How does a helical protein hold on to a surface that is partly oily and partly polar? The site in question, on an FHA domain-containing protein from Leptotrichia, presents aliphatic and aromatic side chains on strands and loops, with charged residues and exposed backbone among them. Covering nonpolar surface releases water and generally helps, but a polar group that loses its water needs a new partner.

The target sequence is: MVGWLVCIAGAEKGKDFKIVSERNFLGRGEGMDIRIEGDMNISRKNHCSISYNPKNREFYITPGDANGLIYLSDEAVYNTRQLQSFDTLEIGESKFVFVEFCGQNFDWSKDKTKES

The starting binder, a minibinder of 93 residues, is: SRRQLRQIEEQIERLSRMIRRMMRRVEEGEDEEDEEEEEEMMEKLMIMLKILQRLYQQARELGNPELAKRLMRMLMQVMQLIKKILRRMFLRQ

Backbone model:
């Protein structure tokens, strides 16, 4: 687990969803890593994806195959964009806050490389 | 080193008290609607998170699994408080 989406509007309001290292596919259907049920404006498969790159410790959002646009801080996302902690995401009718746990200051794998 | 371990333990004790105070503030202030207070608490929690993350890495480098386990529990407590404050800030709308 490297971060969370906290749902602040929509059918899953009040729930949080874990983000794991590497790719996390978001959709309404079974088998999605981040499954948002009850929002019919979210595609069943790969509406978008959220990625954490453990080598550079950065998060990204990538639009998937959905017809509907996703918005990052009120801007439409046409290509992969970097996420910053506390960014807001609008996906379908649902709204989320992205919260990082890992990042530039901390990763599960990094113990020794940045100390004296 | 014993000096590093003692310094870590002192910071843990201080942070433990801060976490308990924050838990009380969040629980007692559930009916309060003060956006400035919530922003202040969020800033403090983010600072505490960074300190705990650093202490966790130090505990692992020292090879002290019991201390690292305690720090992990504290990290999770802070993250739960952050999520709770976020819900309050946005659900108020």
């Amino acid at each position: 687990m490297v971060g969370w989406l906290v749902c602040i509007a929509g059918a899953e309001k009040g729930k949080d969803f874990k983000i794991v290292s590497e790719r996390n596919f978001l959709g309404r259907g079974e088998g999605m890593d981040i499954r948002i049920e009850g929002d019919m404006n979210i595609s069943r498969k790969n509406h978008c994806s959220i990625s954490y790159n453990p080598k550079n410790r950065e998060f990204y959002i990538t639009p998937g195959d959905a017809n509907g646009l996703i918005y990052l801080s009120d801007e439409a996302v046409y290509n992969t964009r970097q996420l910053q902690s506390f960014d807001t995401l609008e996906i379908g009718e649902s709204k989320f806050v992205f919260v990082e746990f890992c990042g530039q200051n901390f990763d599960w794998s990094k113990d020794k490389t940045k100390e004296s | 080193s014993r000096r590093q371990l003692r310094q870590i333990e002192e910071q843990i004790e201080r942070l433990s008290r801060m976490i308990r105070r924050m838990m009380r503030r969040v629980e007692e202030g559930e009916d309060e609607e003060d956006e400035e207070e919530e922003e202040e608490m969020m800033e403090k929690l983010m600072i505490m998170l960074k300190i705990l993350q650093r202490l966790y890495q130090q505990a692992r480098e020292l090879g002290n699994p019991e201390l690292a386990k305690r720090l992990m529990r504290m990290l999770m407590q802070v993250m739960q408080l952050i999520k709770k404050i976020l819900r309050r800030m946005f659900l108020r709308q």

Every structure and every effect on binding described here is computed, not measured.

The starting binder meets the target with its second and third helices. From helix 2, M42 and M46 rest on the target's F86, while L49, Q53, Y56, Q57 and R60 address the target's loop residues from F101 to W108. Helix 3 runs from that loop across the target's strand residues W4, V6, I8 and V97, and its K83 and R87 form salt bridges with the target's D16. Edits are always to the binder, and each trial is made on the template, meaning the best design so far.

In trial 1, variant F90L has a predicted affinity similar to the template's. The phenylalanine, on helix 3, lies against the target's I8 and V97; leucine keeps V97 and trades I8 for V6. Contacts also move elsewhere: the binder's M42 and M46 leave the target's F86 and its Q53 loses a hydrogen bond, while its Q57 gains backbone hydrogen bonds and its L75 reaches the target's W108. These changes may offset one another. The template keeps F90.

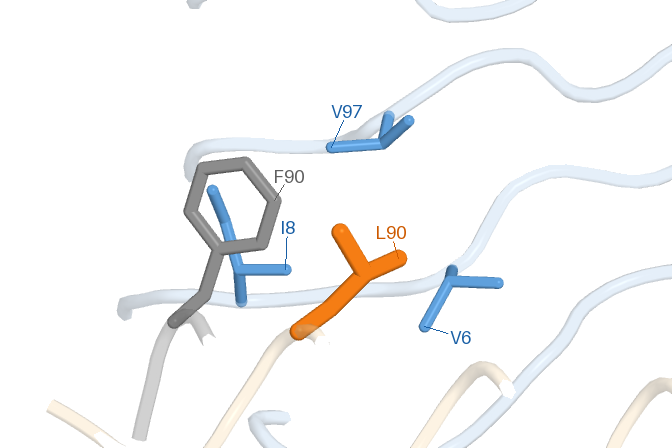
The F90L edit beside target V6, I8 and V97, with the old side chain gray, the new one orange and target residues blue, as in all the close-ups. Throughout, dashed lines are the polar contacts of just the one model drawn; some don't hold up in repeat predictions, and the text doesn't count them.

Trial 2 makes R60Y/R87W, and the binder is predicted to hold the target more loosely. In the template, R60 hydrogen-bonds to the backbone of the target's W108, while R87 bonds to the backbone of the target's G14 and pairs with its D16. The variant has no reliable pose, so its contacts cannot be read. Losing charged, flexible hydrogen-bond donors is a plausible cause, but the cost cannot be divided between the edits. Both arginines stay.

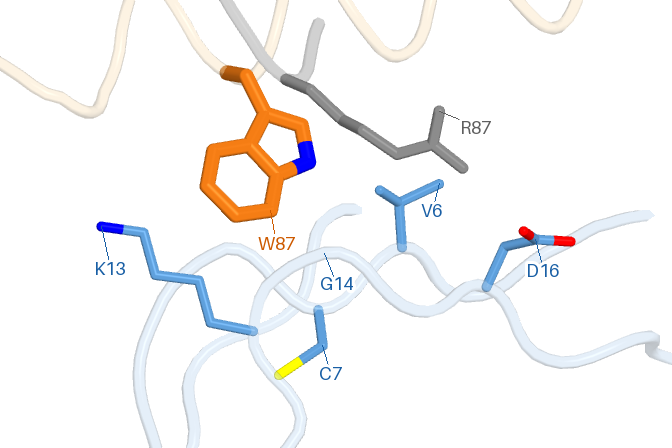
The R87W edit, with target K13, G14 and D16 among the residues drawn.

With L86I, in trial 3, predicted binding comes out stronger than for the template. The binder's leucine, on helix 3, touches the target's F86 and V97. Isoleucine keeps both and adds the target's V6. The two side chains are isomers, so the likely lesson is about shape: branching nearer the backbone seems to fit this nonpolar strand surface better. L86I enters the template.

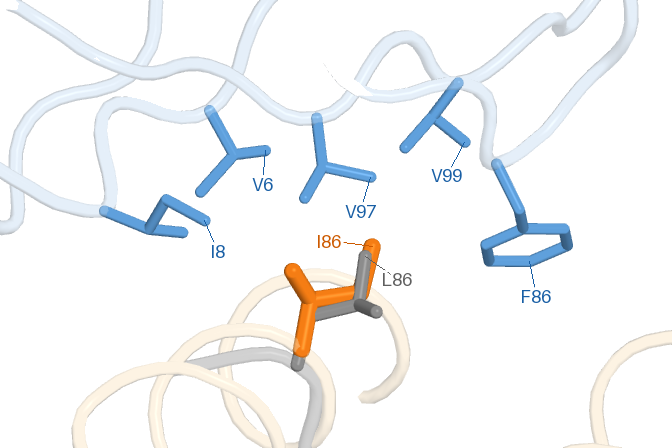
The L86I edit among target V6, I8, F86, V97 and V99.

Variant K50F/L91V, in trial 4, is computed to have much the same affinity as the template. Lysine 50, on helix 2, only grazes the target's N105, whereas phenylalanine lies against it. At the end of helix 3, valine touches the target's K13 just as leucine does. An added contact evidently need not bring a gain, though the edits could be cancelling. Neither is kept.

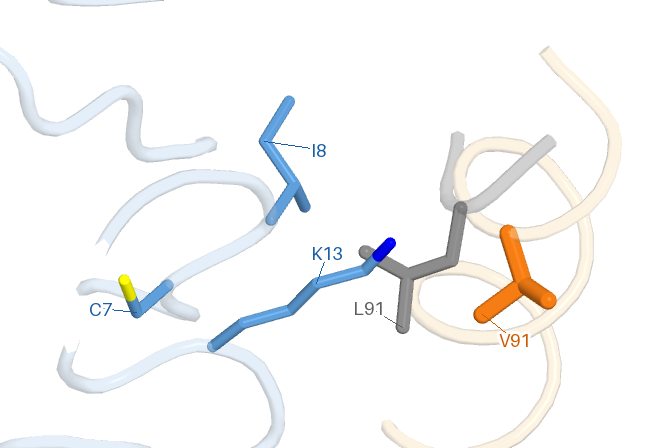
The L91V edit near target C7, I8 and K13.

Once Q57N/R60F/F90L is introduced in trial 5, the binder is expected to bind far more loosely. No dependable placement emerges. Asparagine shortens the Q57 side chain, which initially reaches the target's F106 and the backbone of its D107, and phenylalanine cannot make the hydrogen bond of R60. Because F90L was neutral on the starting design, suspicion falls on the helix 2 edits or on the combination. The template is unchanged.

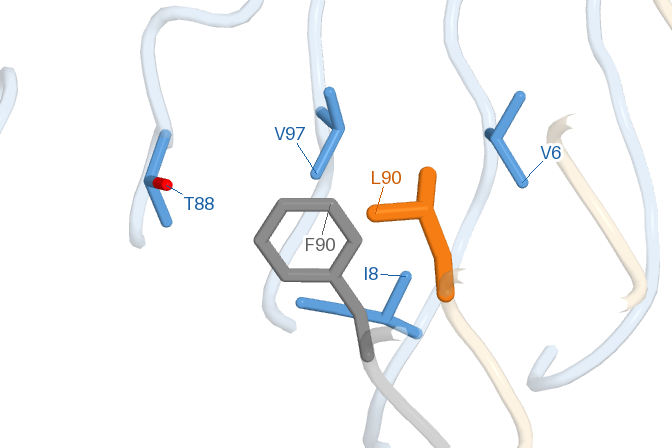
The F90L edit with target V6, I8, T88 and V97.

With E61R/F90Y, in trial 6, modelled binding is stronger than the template's. Tyrosine covers the target's I8 and V97 as phenylalanine does, and adds a hydroxyl that may suit the edge of a nonpolar patch. Position 61, on helix 2, makes no lasting target contact with either residue at this stage, although its charge is reversed. The contacts do not explain the gain, and neither edit can claim it alone. Both are carried forward.

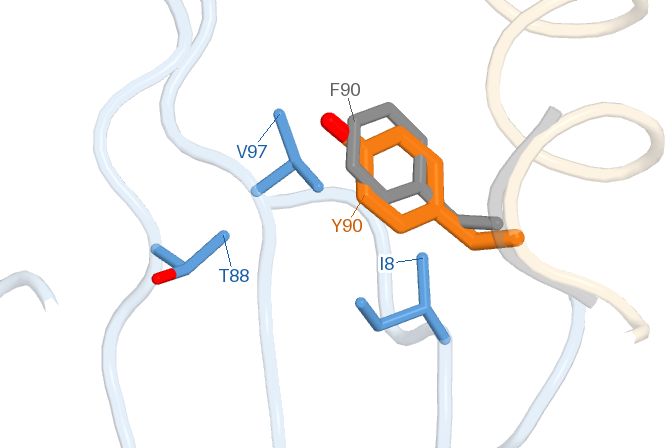
The F90Y edit beside target I8, T88 and V97.

In trial 7, variant M72F/K83M has a predicted affinity close to the template's. Phenylalanine at 72, on helix 3, meets the target's W108 as methionine does. Methionine at 83 keeps the lysine's packing on the target's W4, V6 and D16 but gives up the salt bridge. This suggests that the lysine's hydrocarbon stem does much of its work, unless M72F is masking a loss. The template stands.

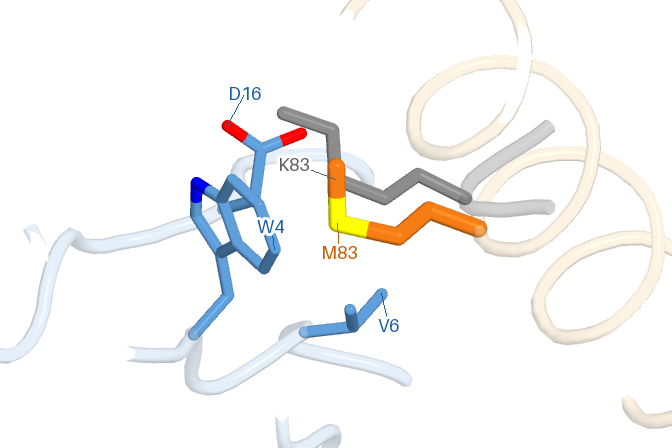
The K83M edit against target W4, V6 and D16.

When M72L is made in trial 8, the binder is predicted to bind as before. Leucine, too, rests on the target's W108. A broad tryptophan ring can accept partners of several shapes, which would fit both this result and the previous one. M72 is retained.

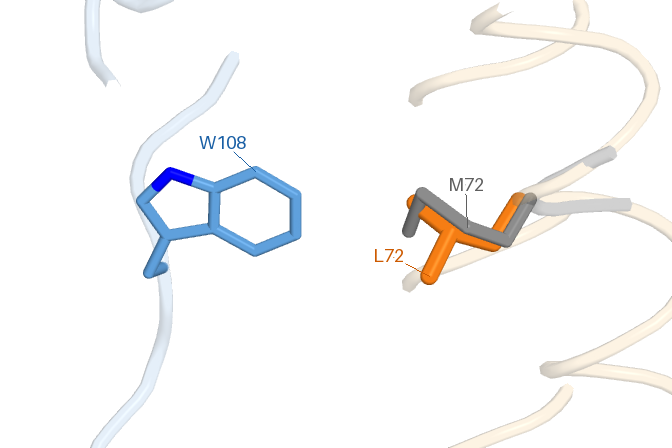
The M72L edit next to target W108.

With K50M/Q53F/M74L, in trial 9, computed binding comes out stronger than for the template. Glutamine 53, on helix 2, hydrogen-bonds to the backbone of the target's F101 and touches its F106. Phenylalanine forfeits that bond but packs against the target's F101, N105 and F106. M50 settles on the same N105, while position 74 remains out of steady contact. Elsewhere the binder's I82 gains the target's F86, and its L49 and L75 lose the target's F101.

A ring among rings is an attractive explanation, but this trial does not isolate Q53F. All three edits join the template.

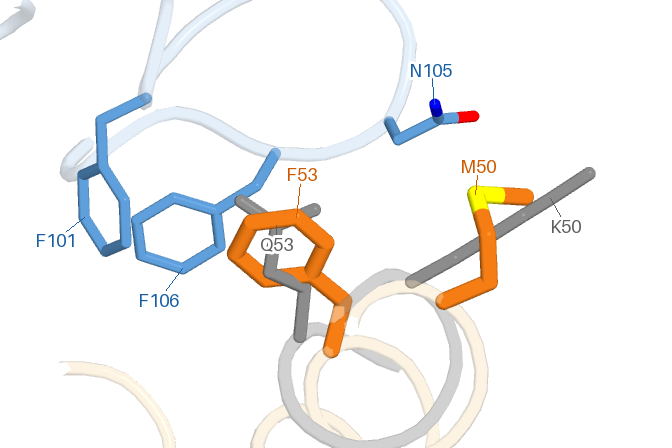
The Q53F and K50M edits with target F101, N105 and F106.

Variant M42L, in trial 10, has a far lower predicted affinity than the template. Both side chains touch the target's F86 from helix 2, so the contacts leave the loss unexplained. Unbranched, flexible methionine may fit here in a way leucine cannot. Compare M72L: the same substitution can be harmless at one position and costly at another. M42 stays.

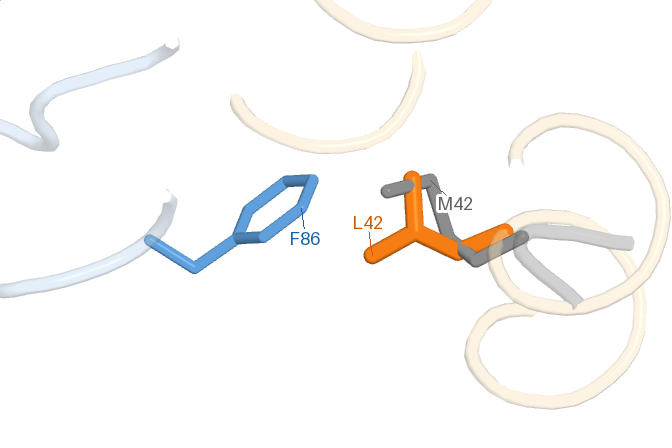
The M42L edit beside target F86.

Trial 11 brings in E33A/F53L/Y90F, and the binder is expected to bind much more loosely. The model finds no trustworthy pose. E33 sits in a binder loop with no steady target contact, F53L removes the ring that lies on the target's F101 and F106, and Y90F removes a hydroxyl. Since F90 served in earlier templates, position 53 is the likelier culprit, though that is an inference. None of the edits is kept.

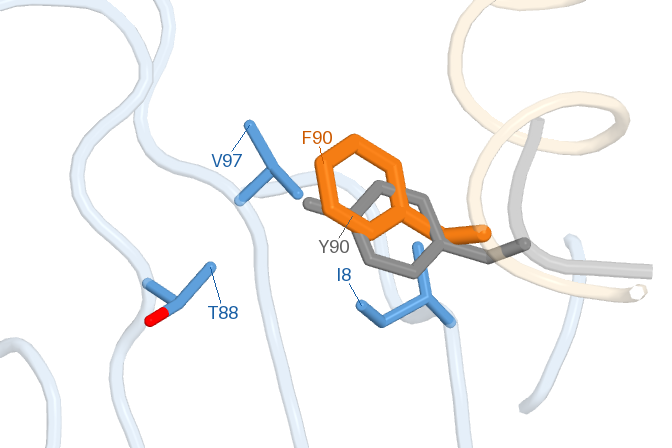
The Y90F edit with target I8, T88 and V97.

With R87L, in trial 12, predicted binding is far weaker than the template's. Leucine packs on the target's V6, I8 and G14, but it can neither hydrogen-bond to the G14 backbone nor pair with D16. The binder also shifts, so that, among other changes, its Y56 leaves the target's F106 and its M72 leaves the target's W108. This single edit suggests that the arginine's polar contacts position the whole binder, and that new nonpolar packing is a poor substitute. R87 is retained.

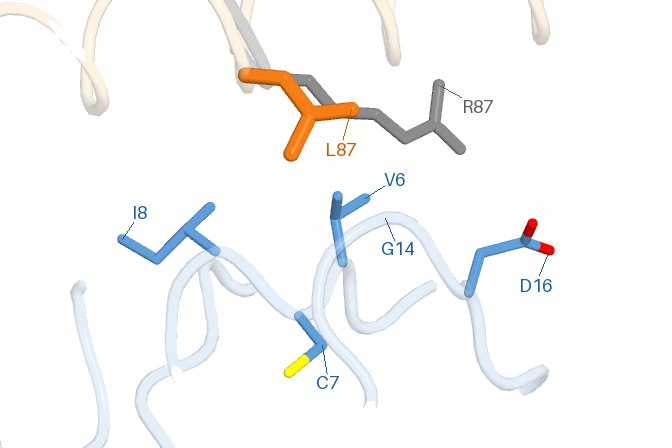
The R87L edit near target V6, I8, G14 and D16.

In trial 13, variant F53I/Y90H/L91Y has a much lower computed affinity than the template. Its position on the target is uncertain. Isoleucine takes the ring away from 53, histidine offers a smaller, more polar ring to the target's I8 and V97, and tyrosine adds bulk where L91 merely brushes the target's K13. Any of these might contribute, and the template stays as it is.

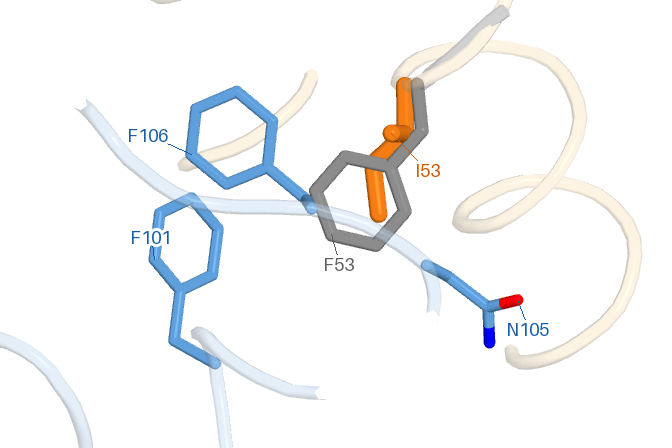
The F53I edit, with the variant laid onto the earlier design's pose, beside target F101, N105 and F106.

Once M42L/Q57V is made in trial 14, the binder is predicted to bind far more loosely. L42 now loses steady contact with the target's F86. Q57, which by this point only skims the target's F106 and D111, becomes a valine with no steady contact, while the binder's L91 gains the target's K13. M42L was very costly alone, so the result says little about Q57V. Neither is carried forward.

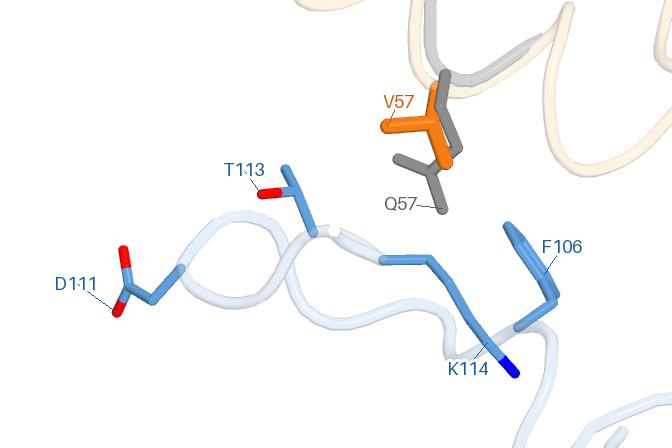
The Q57V edit with target F106, D111, T113 and K114.

With M46F/M72I/R87K, in trial 15, modelled binding comes out much weaker than for the template. There is no reliable complex to inspect. The edits put a rigid ring where M46 meets the target's F86, a branched residue where M72 meets its W108, and lysine at 87. Lysine keeps the charge, but may be unable to reach the target's G14 backbone and D16 together as arginine does. That fits trial 12, though the other edits could equally be responsible. The template is unchanged.

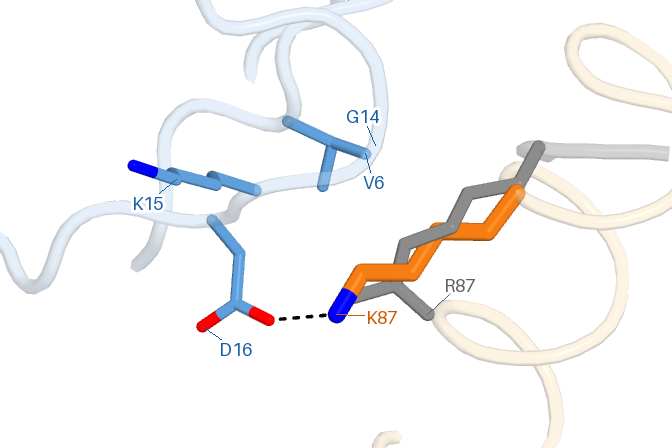
The R87K edit near target V6, G14, K15 and D16.

Variant F53L/R60K/L91K, in trial 16, has a predicted affinity far below the template's. It too lacks a convincing pose. In this template R60 and L91 are only lightly in touch with the target's W108 and K13, respectively, whereas F53 is well packed. Every variant so far that replaces F53 with an aliphatic residue fares badly, which points to the ring, although each carries other edits. None of these is kept.

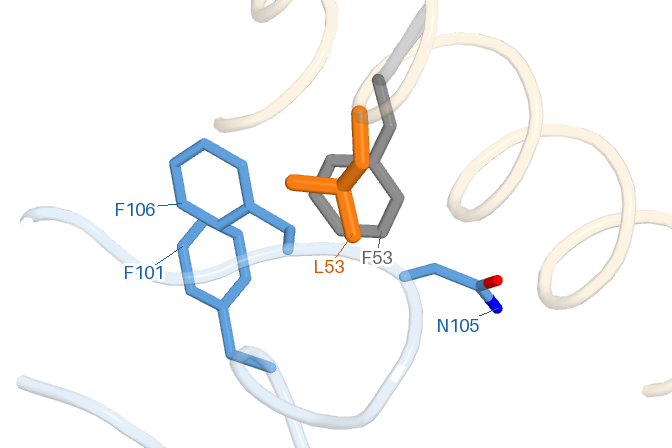
The F53L edit beside target F101, N105 and F106.

When Q57V/L91G is introduced in trial 17, the binder is expected to bind much more loosely. No pose can be trusted, and the faint contacts of the original residues hardly explain so large a loss. Glycine favors helices poorly and may fray the end of helix 3, close to R87 and Y90. The template keeps both original residues.

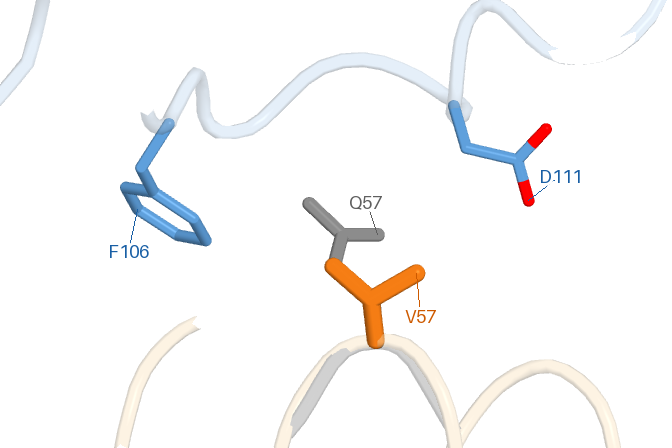
The Q57V edit, with the variant laid onto the earlier design's pose, near target F106 and D111.

With Q57V/P65R/A68M, in trial 18, predicted binding comes out stronger than for the template. Valine 57 now packs on the target's E115, and the binder's R60 gains a salt bridge to that glutamate and a hydrogen bond to the backbone of the target's D107. Positions 65 and 68, early in helix 3, make no steady target contact before or after, so any effect of theirs is probably indirect. Since Q57V also appears in two poor variants, its value seems to depend on its companions, and the credit belongs to the set. All three edits are carried forward.

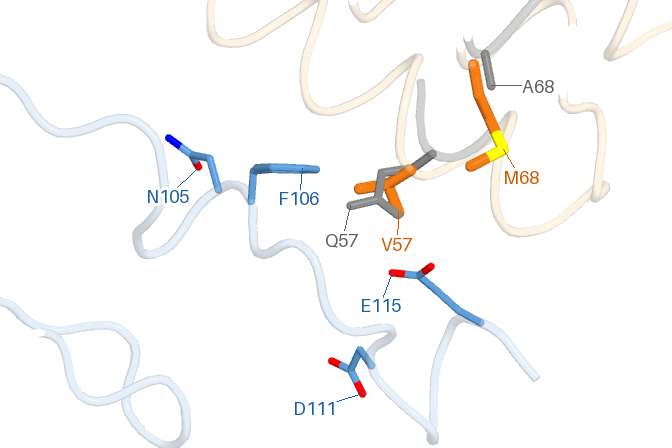
The Q57V and A68M edits with target N105, F106, D111 and E115.

This last template is the best design overall, and its sequence is: SRRQLRQIEEQIERLSRMIRRMMRRVEEGEDEEDEEEEEEMMEKLMIMLMILFRLYVQARRLGNRELMKRLMRLLMQVMQLIKKIIRRMYLRQ

It carries K50M/Q53F/Q57V/E61R/P65R/A68M/M74L/L86I/F90Y. Its predicted binding is far stronger than the starting design's, and its interface is modelled with confidence. The binder's R61, out of contact when introduced, now touches the target's E115 and hydrogen-bonds to the backbone of its K114.

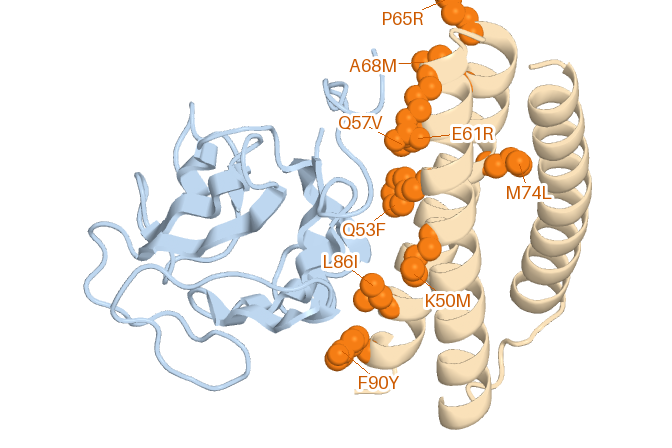
The whole final complex, with the target pale blue, the binder pale orange and the side chains that differ from the start shown as orange spheres.

What, then, does this target want? On its strands, the predictions favor well-fitted nonpolar side chains: the binder's I86 on the target's F86 and V97, Y90 on its I8 and V97, M46 and I82 on its F86, and M79 and the stem of K83 on its W4. Around the target's F101, F106 and W108, they favor aromatic F53 and Y56, supported by M72, L75 and M76, with some freedom at 72.

At the polar margins, the predictions favor arginine: R87 for the target's G14 backbone and D16, and R60 with R61 for its loop from D107 to E115, alongside V57. The clearest edits to avoid are R87L and M42L, each very costly alone, even though M42 makes no steady contact in the final complex. On the weaker evidence of combined edits, the predictions also disfavor removing the ring at 53, replacing R60, and placing glycine at 91.